# Reshaping a nanobody against ribosomal protein bS18

A lone tryptophan marks one side of the binding site on bS18, a small ribosomal subunit protein from Actinomycetes. Beside it lies a largely hydrophobic stretch where a helix runs out into a loop. The binder is a 124-residue nanobody.

Target sequence: MAPNPKGARKGVRTPRRKTNPLTARGITEVDWKDVTLLRTFISDRGKIRARRVTGLTGQQQRRVAVAIRNAREMALLPYPNSGRG

Starting nanobody: QVQLVESGGGLVQTGDSLRLSCAASGRTFSIRVMGWFRQAPGKERELVAAIHVKTGFTYYADFAKGRFTISRDNAKNMLYLRMSSLKPEDTAVYYCAAGTRRRRTPRPEAYKYWGQGTQVTVSS

Folding the sequences together gives this model.
């Protein structure tokens, strides 16, 4: 009985998100006052969405996070709901 | 703990300017953010402008940009809203509000203290 090679090439790969929403809109500076834009990077529970979801570069992701913090301080965006107080 | 009292509302004509004032008293050291909200009949209360007490950062709703200016006098614990180029659409009760803590829910629920409101009416 020959060795039974499993269907080894059955790996399922989901393509990475390729659209960078800041680049696609021509946005070069992230403004904490742009609440509509920043909200798209926050989940329903108020958490900042992971980079794999946002499609941003590492640098863009960091700048978005800073902007969201500033907007939270201004009471414009929510803090996360999952606080263990 | 924090009391807010608005003044300066009234009846004006389209194109006029008006300055609203809000006096804060009580435990004012706890205030992190202050804002002006407005509510027209049959509409939800909406943010007009906000100012961060510590940094001085300001935020304006789109309808207010270029026409309204929020400012604060820290020594007097006064908040101001200078309104220019007023339109009939600006007719509303204007409220001063203050937030003292970070909140899960943003505006207006993030603001714990509210004034009684001052009426602004802009006629054609």
């Amino acid at each position: 009985m020959a060795p039974n090679p499993k269907g080894a090439r059955k790996g399922v790969r989901t393509p990475r998100r390729k659209t960078n929403p800041l680049t696609a809109r021509g946005i070069t500076e992230v403004d904490w006052k742009d609440v509509t834009l920043l909200r798209t990077f926050i989940s329903d529970r108020g958490k900042i969405r992971a980079r794999r979801v946002t499609g941003l570069t590492g640098q863009q992701q960091r700048r978005v996070a800073v902007a969201i913090r500033n907007a939270r301080e201004m009471a414009l965006l929510p803090y996360p709901n999952s606080g263990r107080g | 703990q924090v009391q807010l009292v608005e003044s300066g509302g009234g009846l004006v004509q389209t194109g006029d300017s008006l300055r609203l004032s809000c006096a804060a008293s009580g435990r004012t050291f706890s205030i992190r953010v202050m804002g002006w909200f407005r509510q027209a009949p049959g509409k939800e209360r909406e943010l007009v402008a906000a100012i961060h007490v510590k940094t001085g950062f300001t935020y304006y709703a789109d309808f207010a940009k270029g026409r309204f200016t929020i400012s604060r006098d820290n020594a007097k614990n006064m908040l101001y809203l200078r309104m220019s180029s007023l339109k009939p659409e600006d007719t509303a009760v204007y409220y001063c509000a203050a937030g003292t803590r970070r909140r899960r829910t943003p505006r207006p629920e993030a603001y714990k203290y509210w004034g009684q409101g001052t009426q602004v009416t802009v006629s054609s």

All structures and outcomes here are computed, not measured: each change in binding reflects how a structure predictor scores the interface. Numbering runs sequentially along each chain, not by an antibody scheme.

The nanobody starts with CDR2 against the target's Trp32 and Met74, and CDR3 along the target's Glu73 to Asn81. Mutations are always in the nanobody, and each mutant is compared with the parent, the best design so far.

## Val33Ile/Pro106Val

What happens if CDR1 gains a methyl group and CDR3 loses a proline? Predicted binding is greatly reduced. In the parent, Val33 grazes the target's Glu73 and Met74, while Pro106 rests on its Leu76, Leu77 and Pro78. The mutant has no reliable pose, so neither mutation can be singled out.

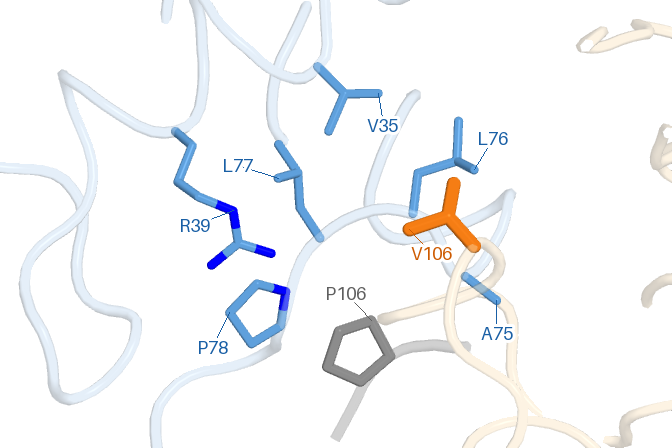
Pro106Val overlaid on the parent's pose near Leu76, Leu77 and Pro78, with the old side chain gray, the new one orange and the target blue. Here and below, any dashes link polar atoms that lie close in one sampled model; the discussion ignores those that don't recur across predictions.

## Val33Arg/Ile51Asp

Can two small hydrophobic residues become charged? The predicted effect is strongly negative, with no dependable placement. Both lie at the edge of the target's Met74, and position 51 usually faces a nanobody's core, so burying charge may be the cost.

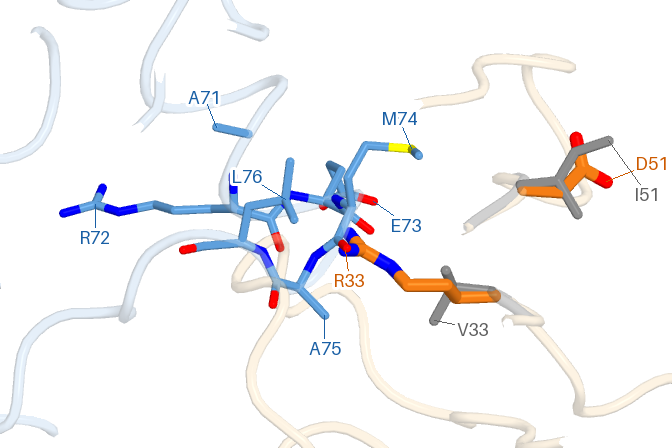
Val33Arg/Ile51Asp overlaid on the parent's pose near the target's Glu73 and Met74.

## Arg101Asp/Arg104Ala

Can CDR3 spare two arginines? Replacing them is expected to hurt badly. Arg101 has no steady contact, but Arg104 lies against the target's Asn81 and hydrogen-bonds to its backbone, which an alanine side chain cannot do. The mutant's pose is uncertain.

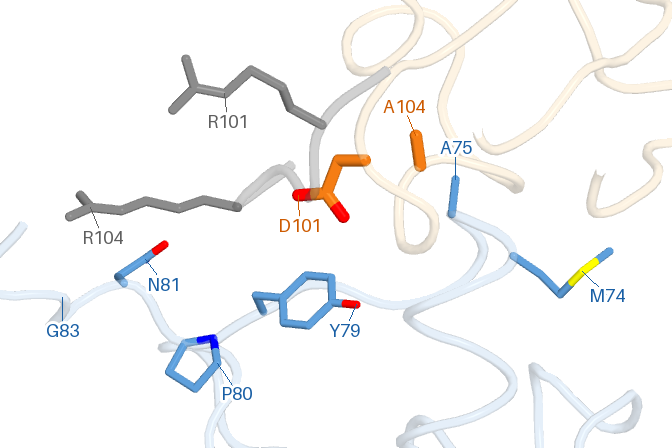
Arg101Asp/Arg104Ala overlaid on the parent's pose near the target's Tyr79, Pro80 and Asn81.

## Phe57Asn

What if an aromatic ring in CDR2 gives way to a small amide? Predicted binding is improved, and this mutant becomes the parent. Phe57 touches the target's Trp32 and Met74, whereas Asn57 keeps only Trp32. The contacts do not explain the gain, though a compact polar group may suit this spot.

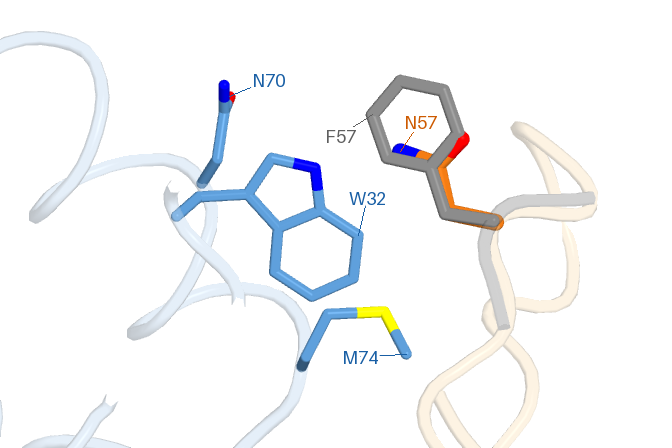
Phe57Asn beside the target's Trp32, Asn70 and Met74.

## Thr55Ser/Asn57Phe/Pro106Val

How does phenylalanine fare on its return, alongside two other mutations? The mutant is far inferior by the score and cannot be docked with confidence. Thr55 has no steady contact to lose, but the set undoes the previous gain and alters the proline against the target's Leu76 to Pro78.

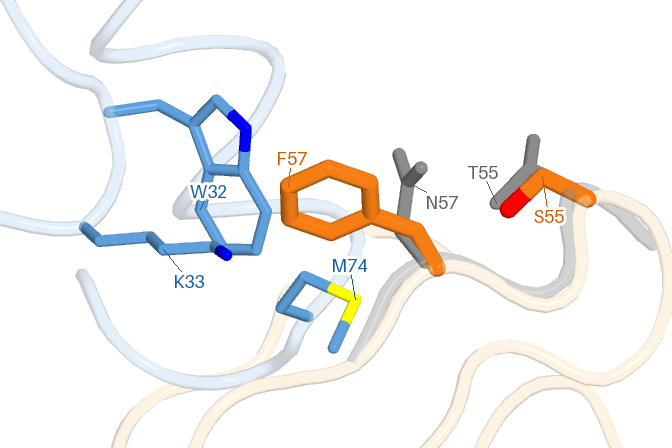
Thr55Ser/Asn57Phe overlaid on the parent's pose near the target's Trp32, Lys33 and Met74.

## Pro106Trp

Does a large aromatic suit position 106? On this parent, it is predicted to be very harmful, and no trustworthy pose emerges. Tryptophan offers the target's Leu76 to Pro78 more surface, but removing proline's backbone constraint may unsettle the loop.

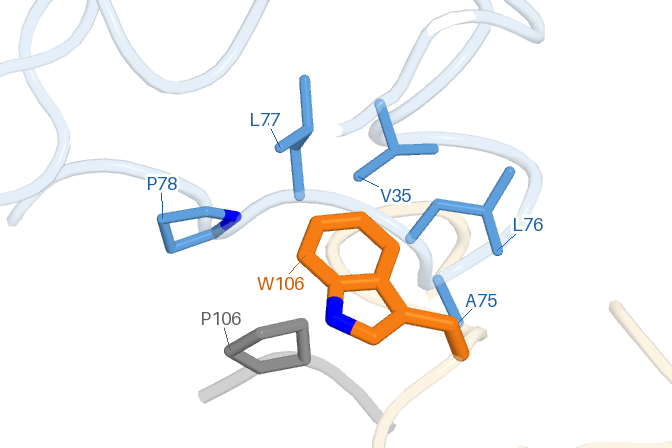
Pro106Trp overlaid on the parent's pose near the target's Leu76, Leu77 and Pro78.

## Arg102Leu/Pro106Leu

Would two leucines match this hydrophobic site? Predicted binding is sharply reduced, leaving the pose unresolved. Arg102 forms a salt bridge with the target's Glu73 and both hydrogen-bonds to and packs against its Tyr79. Leucine can make neither polar interaction, although the lost proline may also matter.

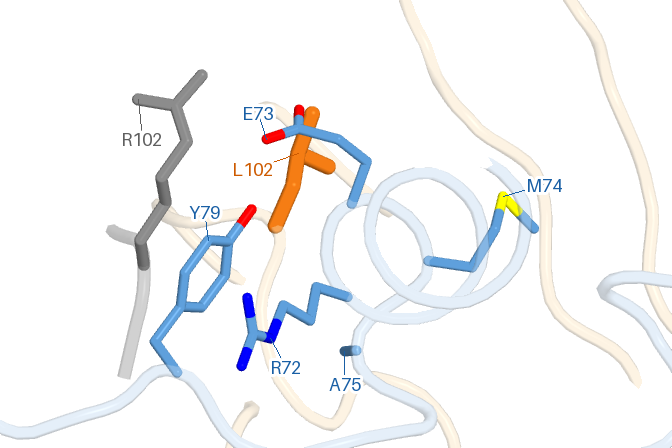
Arg102Leu overlaid on the parent's pose near the target's Glu73 and Tyr79.

## Arg102Ile/Arg104Val

What about branched hydrophobic residues in place of two arginines? The predicted effect is heavily negative, with no credible pose. Arg104 only brushes the target's Pro78 and Tyr79 in this parent, so losing Arg102's salt bridge and hydrogen bond seems the likelier cause.

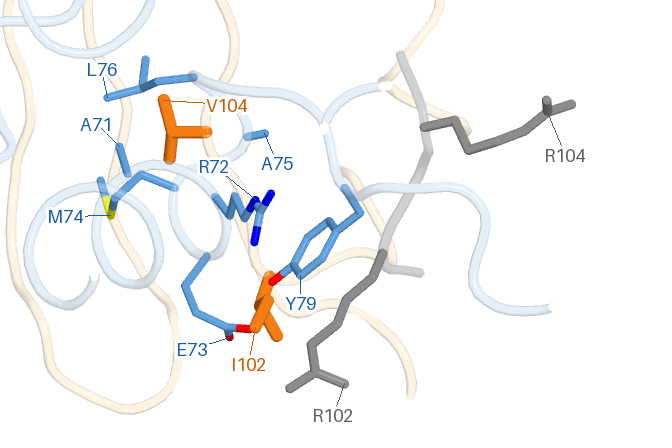
Arg102Ile/Arg104Val overlaid on the parent's pose near the target's Glu73 and Tyr79.

## Thr58Met/Gly99Tyr

Is there room for larger side chains in CDR2 and CDR3? The pair is expected to help, and both mutations are carried forward. Position 58 stays marginal, while Tyr99 reaches the target's Ala75, where glycine had no steady contact. Covering that small hydrophobic residue may outweigh the loss of the binder's His52 contacts with the target's Glu73.

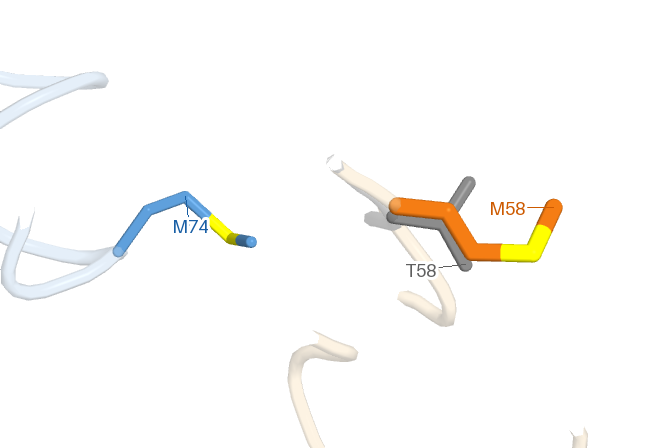
Thr58Met beside the target's Met74.

## Val33Thr/Tyr59Leu/Tyr111Asp

Can three packing residues be exchanged at once? Predicted binding is greatly reduced, and the placement becomes unreliable. In the parent, Val33 meets the target's Met74, Tyr111 its Ala75, and Tyr59 its Trp32, Lys33, Val35 and Leu76. Smaller or more polar replacements probably cover these surfaces poorly.

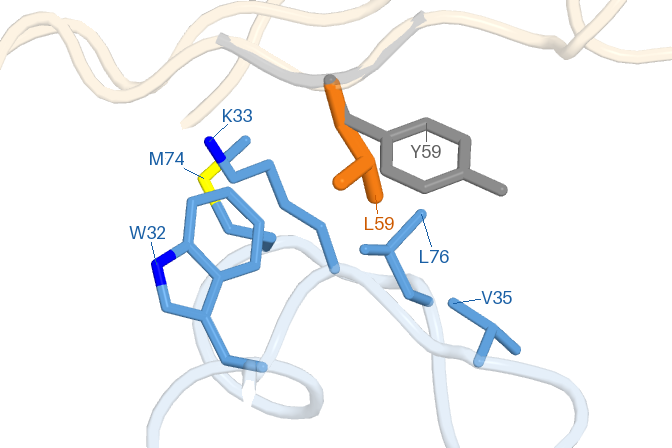
Tyr59Leu overlaid on the parent's pose near the target's Trp32, Lys33, Val35 and Leu76.

## Tyr59Asp/Thr105Ser

Might an acid do well near the target's Lys33? This mutant is much inferior by the score. Asp59 still touches the target's Trp32 and Lys33 but loses Val35 and Leu76, suggesting that the ring's reach matters. Ser105 gives up a faint contact with the target's Pro78. Despite some new packing elsewhere, the binder's Arg103 also loses its backbone hydrogen bond to the target's Tyr79.

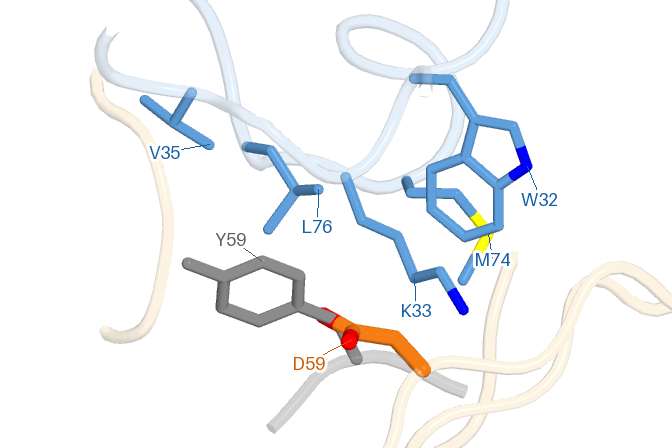
Tyr59Asp beside the target's Trp32, Lys33, Val35 and Leu76.

## Tyr111Arg

Can arginine stand in for this CDR3 tyrosine? The swap is predicted to be harmful. Tyr111 rests on the target's Ala75, whereas Arg111 finds no steady partner, and the pose shifts. The binder's Arg32 and His52 gain hydrogen bonds to the target's Glu73, but Arg102's salt bridge and Arg103's backbone bond disappear. The ring may help hold CDR3 in position.

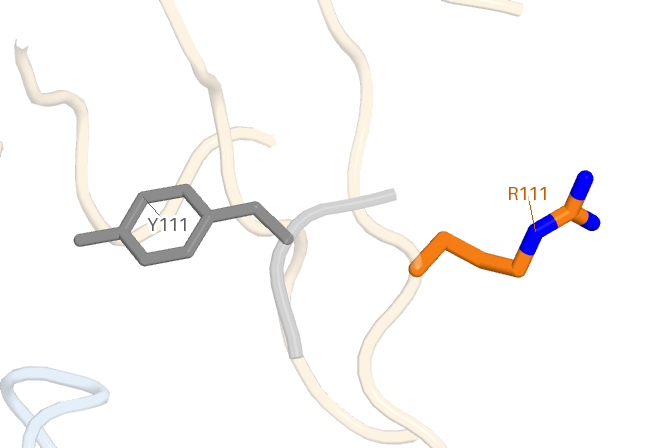
Tyr111Arg with the old binder laid onto the new pose, where no target residue is near enough to draw.

## Val33Leu/Ala50Glu/Ile51Val

How do three changes around the target's Met74 play out? They are expected to hurt considerably, and no convincing pose forms. Val33 packs against that methionine, while Ala50 and Ile51 skim it. Crowding or a buried glutamate could be responsible.

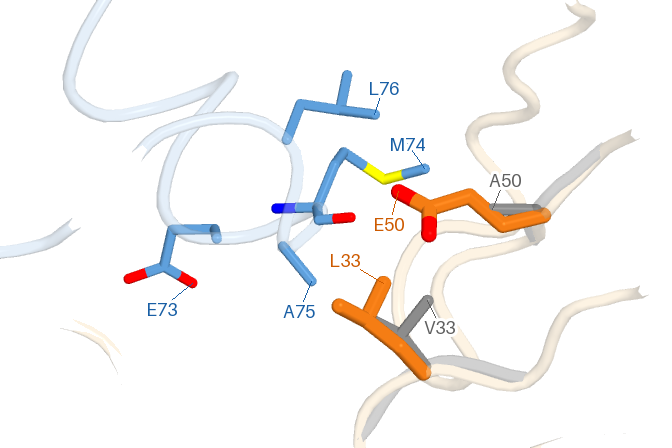
Val33Leu/Ala50Glu overlaid on the parent's pose near the target's Met74 and Ala75.

## Tyr59Trp/Pro106Trp/Arg107Pro

What do two tryptophans and a relocated proline do together? Predicted binding is improved, and all three enter the parent. Trp59 keeps tyrosine's four partners and adds a hydrogen bond to the backbone of the target's Lys33. Trp106 retains the target's Leu77 and Pro78 and reaches its Arg39. Pro107 settles on the target's Leu76, replacing an arginine that sat near the like-charged Arg39.

Pro106Trp alone lowered predicted binding earlier, so context matters. The neighboring proline may restore the loop's stiffness, but no mutant isolates that effect.

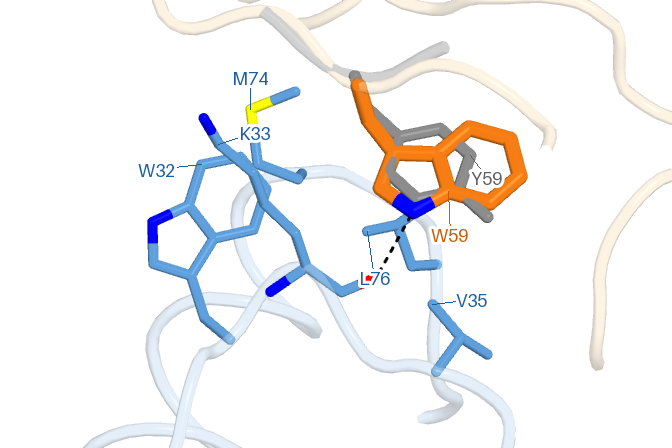
Tyr59Trp beside the target's Trp32, Lys33, Val35 and Leu76.

## His52Asn/Met58Thr

Does CDR2 need its histidine and methionine? Predicted binding is essentially unchanged, so the parent stays. Position 52 trades packing on the target's Met74 for a hydrogen bond to its Glu73 backbone, and the binder's Asn57 loses touch with Met74. These shifts may cancel, while position 58 remains peripheral.

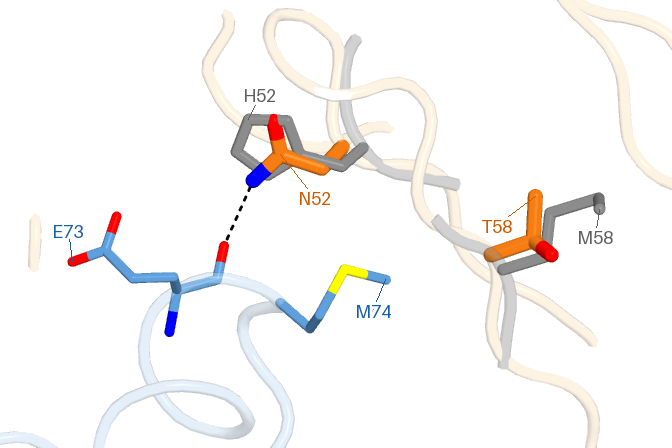
His52Asn/Met58Thr beside the target's Glu73 and Met74.

## Ile51Leu/Asn57Val/Tyr99Lys

What follows from two aliphatic substitutions and a lysine? The predicted effect is strongly negative, yet all three positions keep their partners. Only the binder's Val33 loses a contact, with the target's Ala75. That explains little, though flexible, charged Lys99 may cover Ala75 less well than a ring.

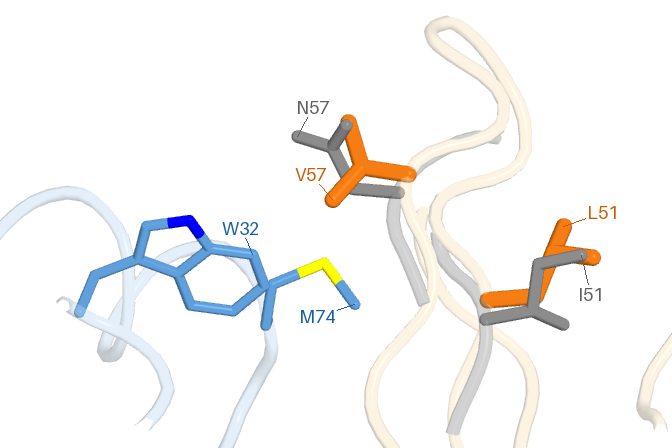
Ile51Leu/Asn57Val beside the target's Trp32 and Met74.

## Tyr99Ile

Is any hydrophobic residue enough at position 99? Isoleucine is predicted to be very harmful. It scarcely reaches the target's Ala75, and the binder's Tyr111 loses that contact too. This single mutation suggests that Tyr99 both covers the alanine and supports the other ring.

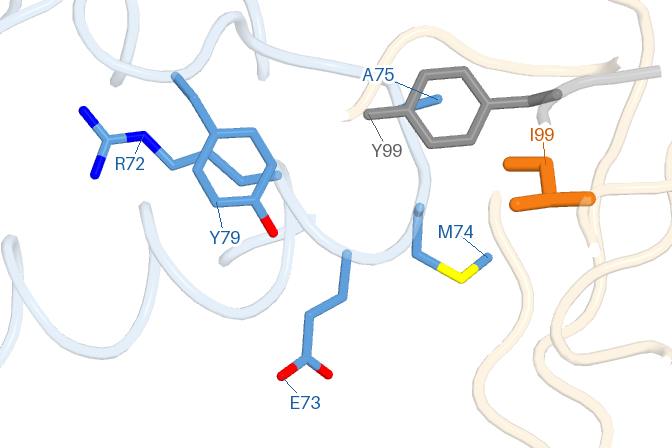
Tyr99Ile beside the target's Met74 and Ala75.

## Trp59Tyr/Tyr99Ile/Pro107Arg

How does Ile99 fare with two starting residues restored? The mutant is far inferior to the parent by the score. Tyr59 lacks the hydrogen bond to the target's Lys33, and Ile99 again barely reaches its Ala75. Arg107 exchanges packing on the target's Leu76 for a backbone bond to Ala75, while Trp106 gains contacts and Val33 loses them. Tyr99Ile is so costly alone that the reversions cannot be judged separately.

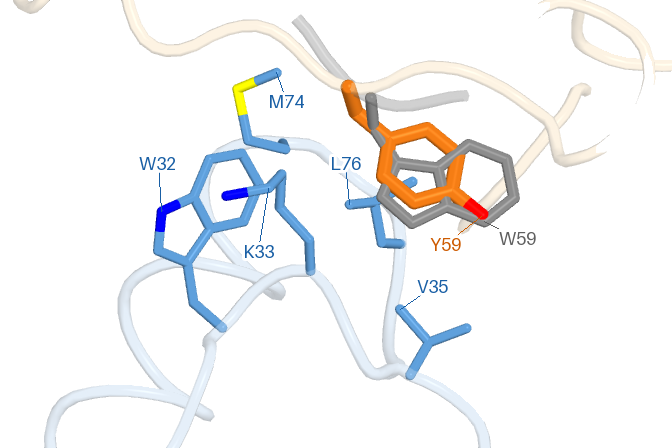
Trp59Tyr beside the target's Trp32, Lys33, Val35 and Leu76.

## Val33Arg/Tyr111Asn

Can polar residues line the target's Met74 and Ala75? Predicted binding is severely reduced, with no settled pose. Val33 packs on both and Tyr111 on Ala75, so the pair probably strips away hydrophobic cover.

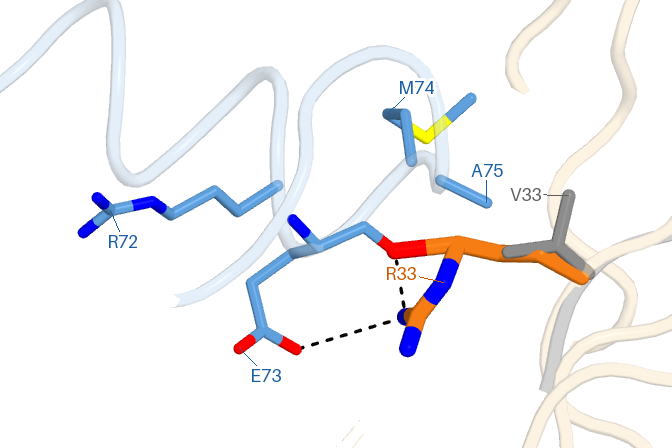
Val33Arg overlaid on the parent's pose near the target's Glu73, Met74 and Ala75.

## What bS18 asks of a binder

The best design carries Phe57Asn/Thr58Met/Tyr59Trp/Gly99Tyr/Pro106Trp/Arg107Pro. Its predicted binding is far better than the starting nanobody's, and its interface is modelled with confidence.

Final nanobody: QVQLVESGGGLVQTGDSLRLSCAASGRTFSIRVMGWFRQAPGKERELVAAIHVKTGNMWYADFAKGRFTISRDNAKNMLYLRMSSLKPEDTAVYYCAAYTRRRRTWPPEAYKYWGQGTQVTVSS

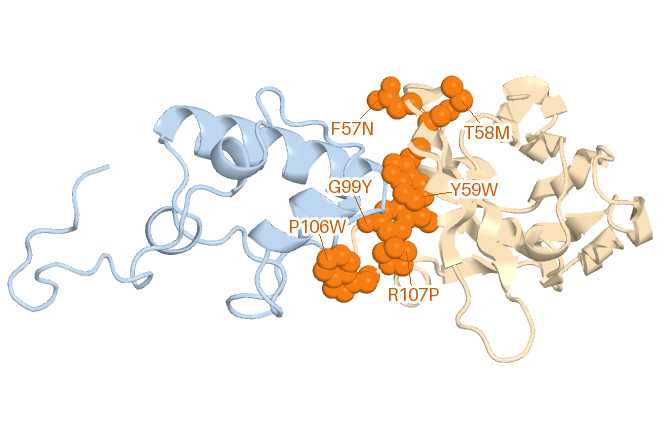
The final complex, with the target pale blue, the binder pale orange and the side chains that differ from the start as orange spheres.

The predictions favor hydrophobic cover for the target's Met74 and Ala75, supplied by the binder's compact Val33 and the rings of Tyr99 and Tyr111. They favor a large aromatic at position 59, spanning the target's Trp32, Lys33, Val35 and Leu76, with a small amide at 57. Trp106 and Pro107, adopted together with Trp59, cover the target's Arg39 and Leu76 to Pro78.

The polar anchors are the binder's Arg102, engaging the target's Glu73 and Tyr79, and Arg103's backbone bond to Tyr79, with Arg104 reaching the target's Asn81 and Gly85. Positions 52 and 58 appear more tolerant.

The predictions argue against shrinking the aromatic side chains at 59, 99 and 111, adding charge around the target's Met74 and Ala75, or making position 102 hydrophobic, though much of this evidence comes from combined mutations. Every mutant with no proline at either 106 or 107 is also predicted to bind far worse than its parent.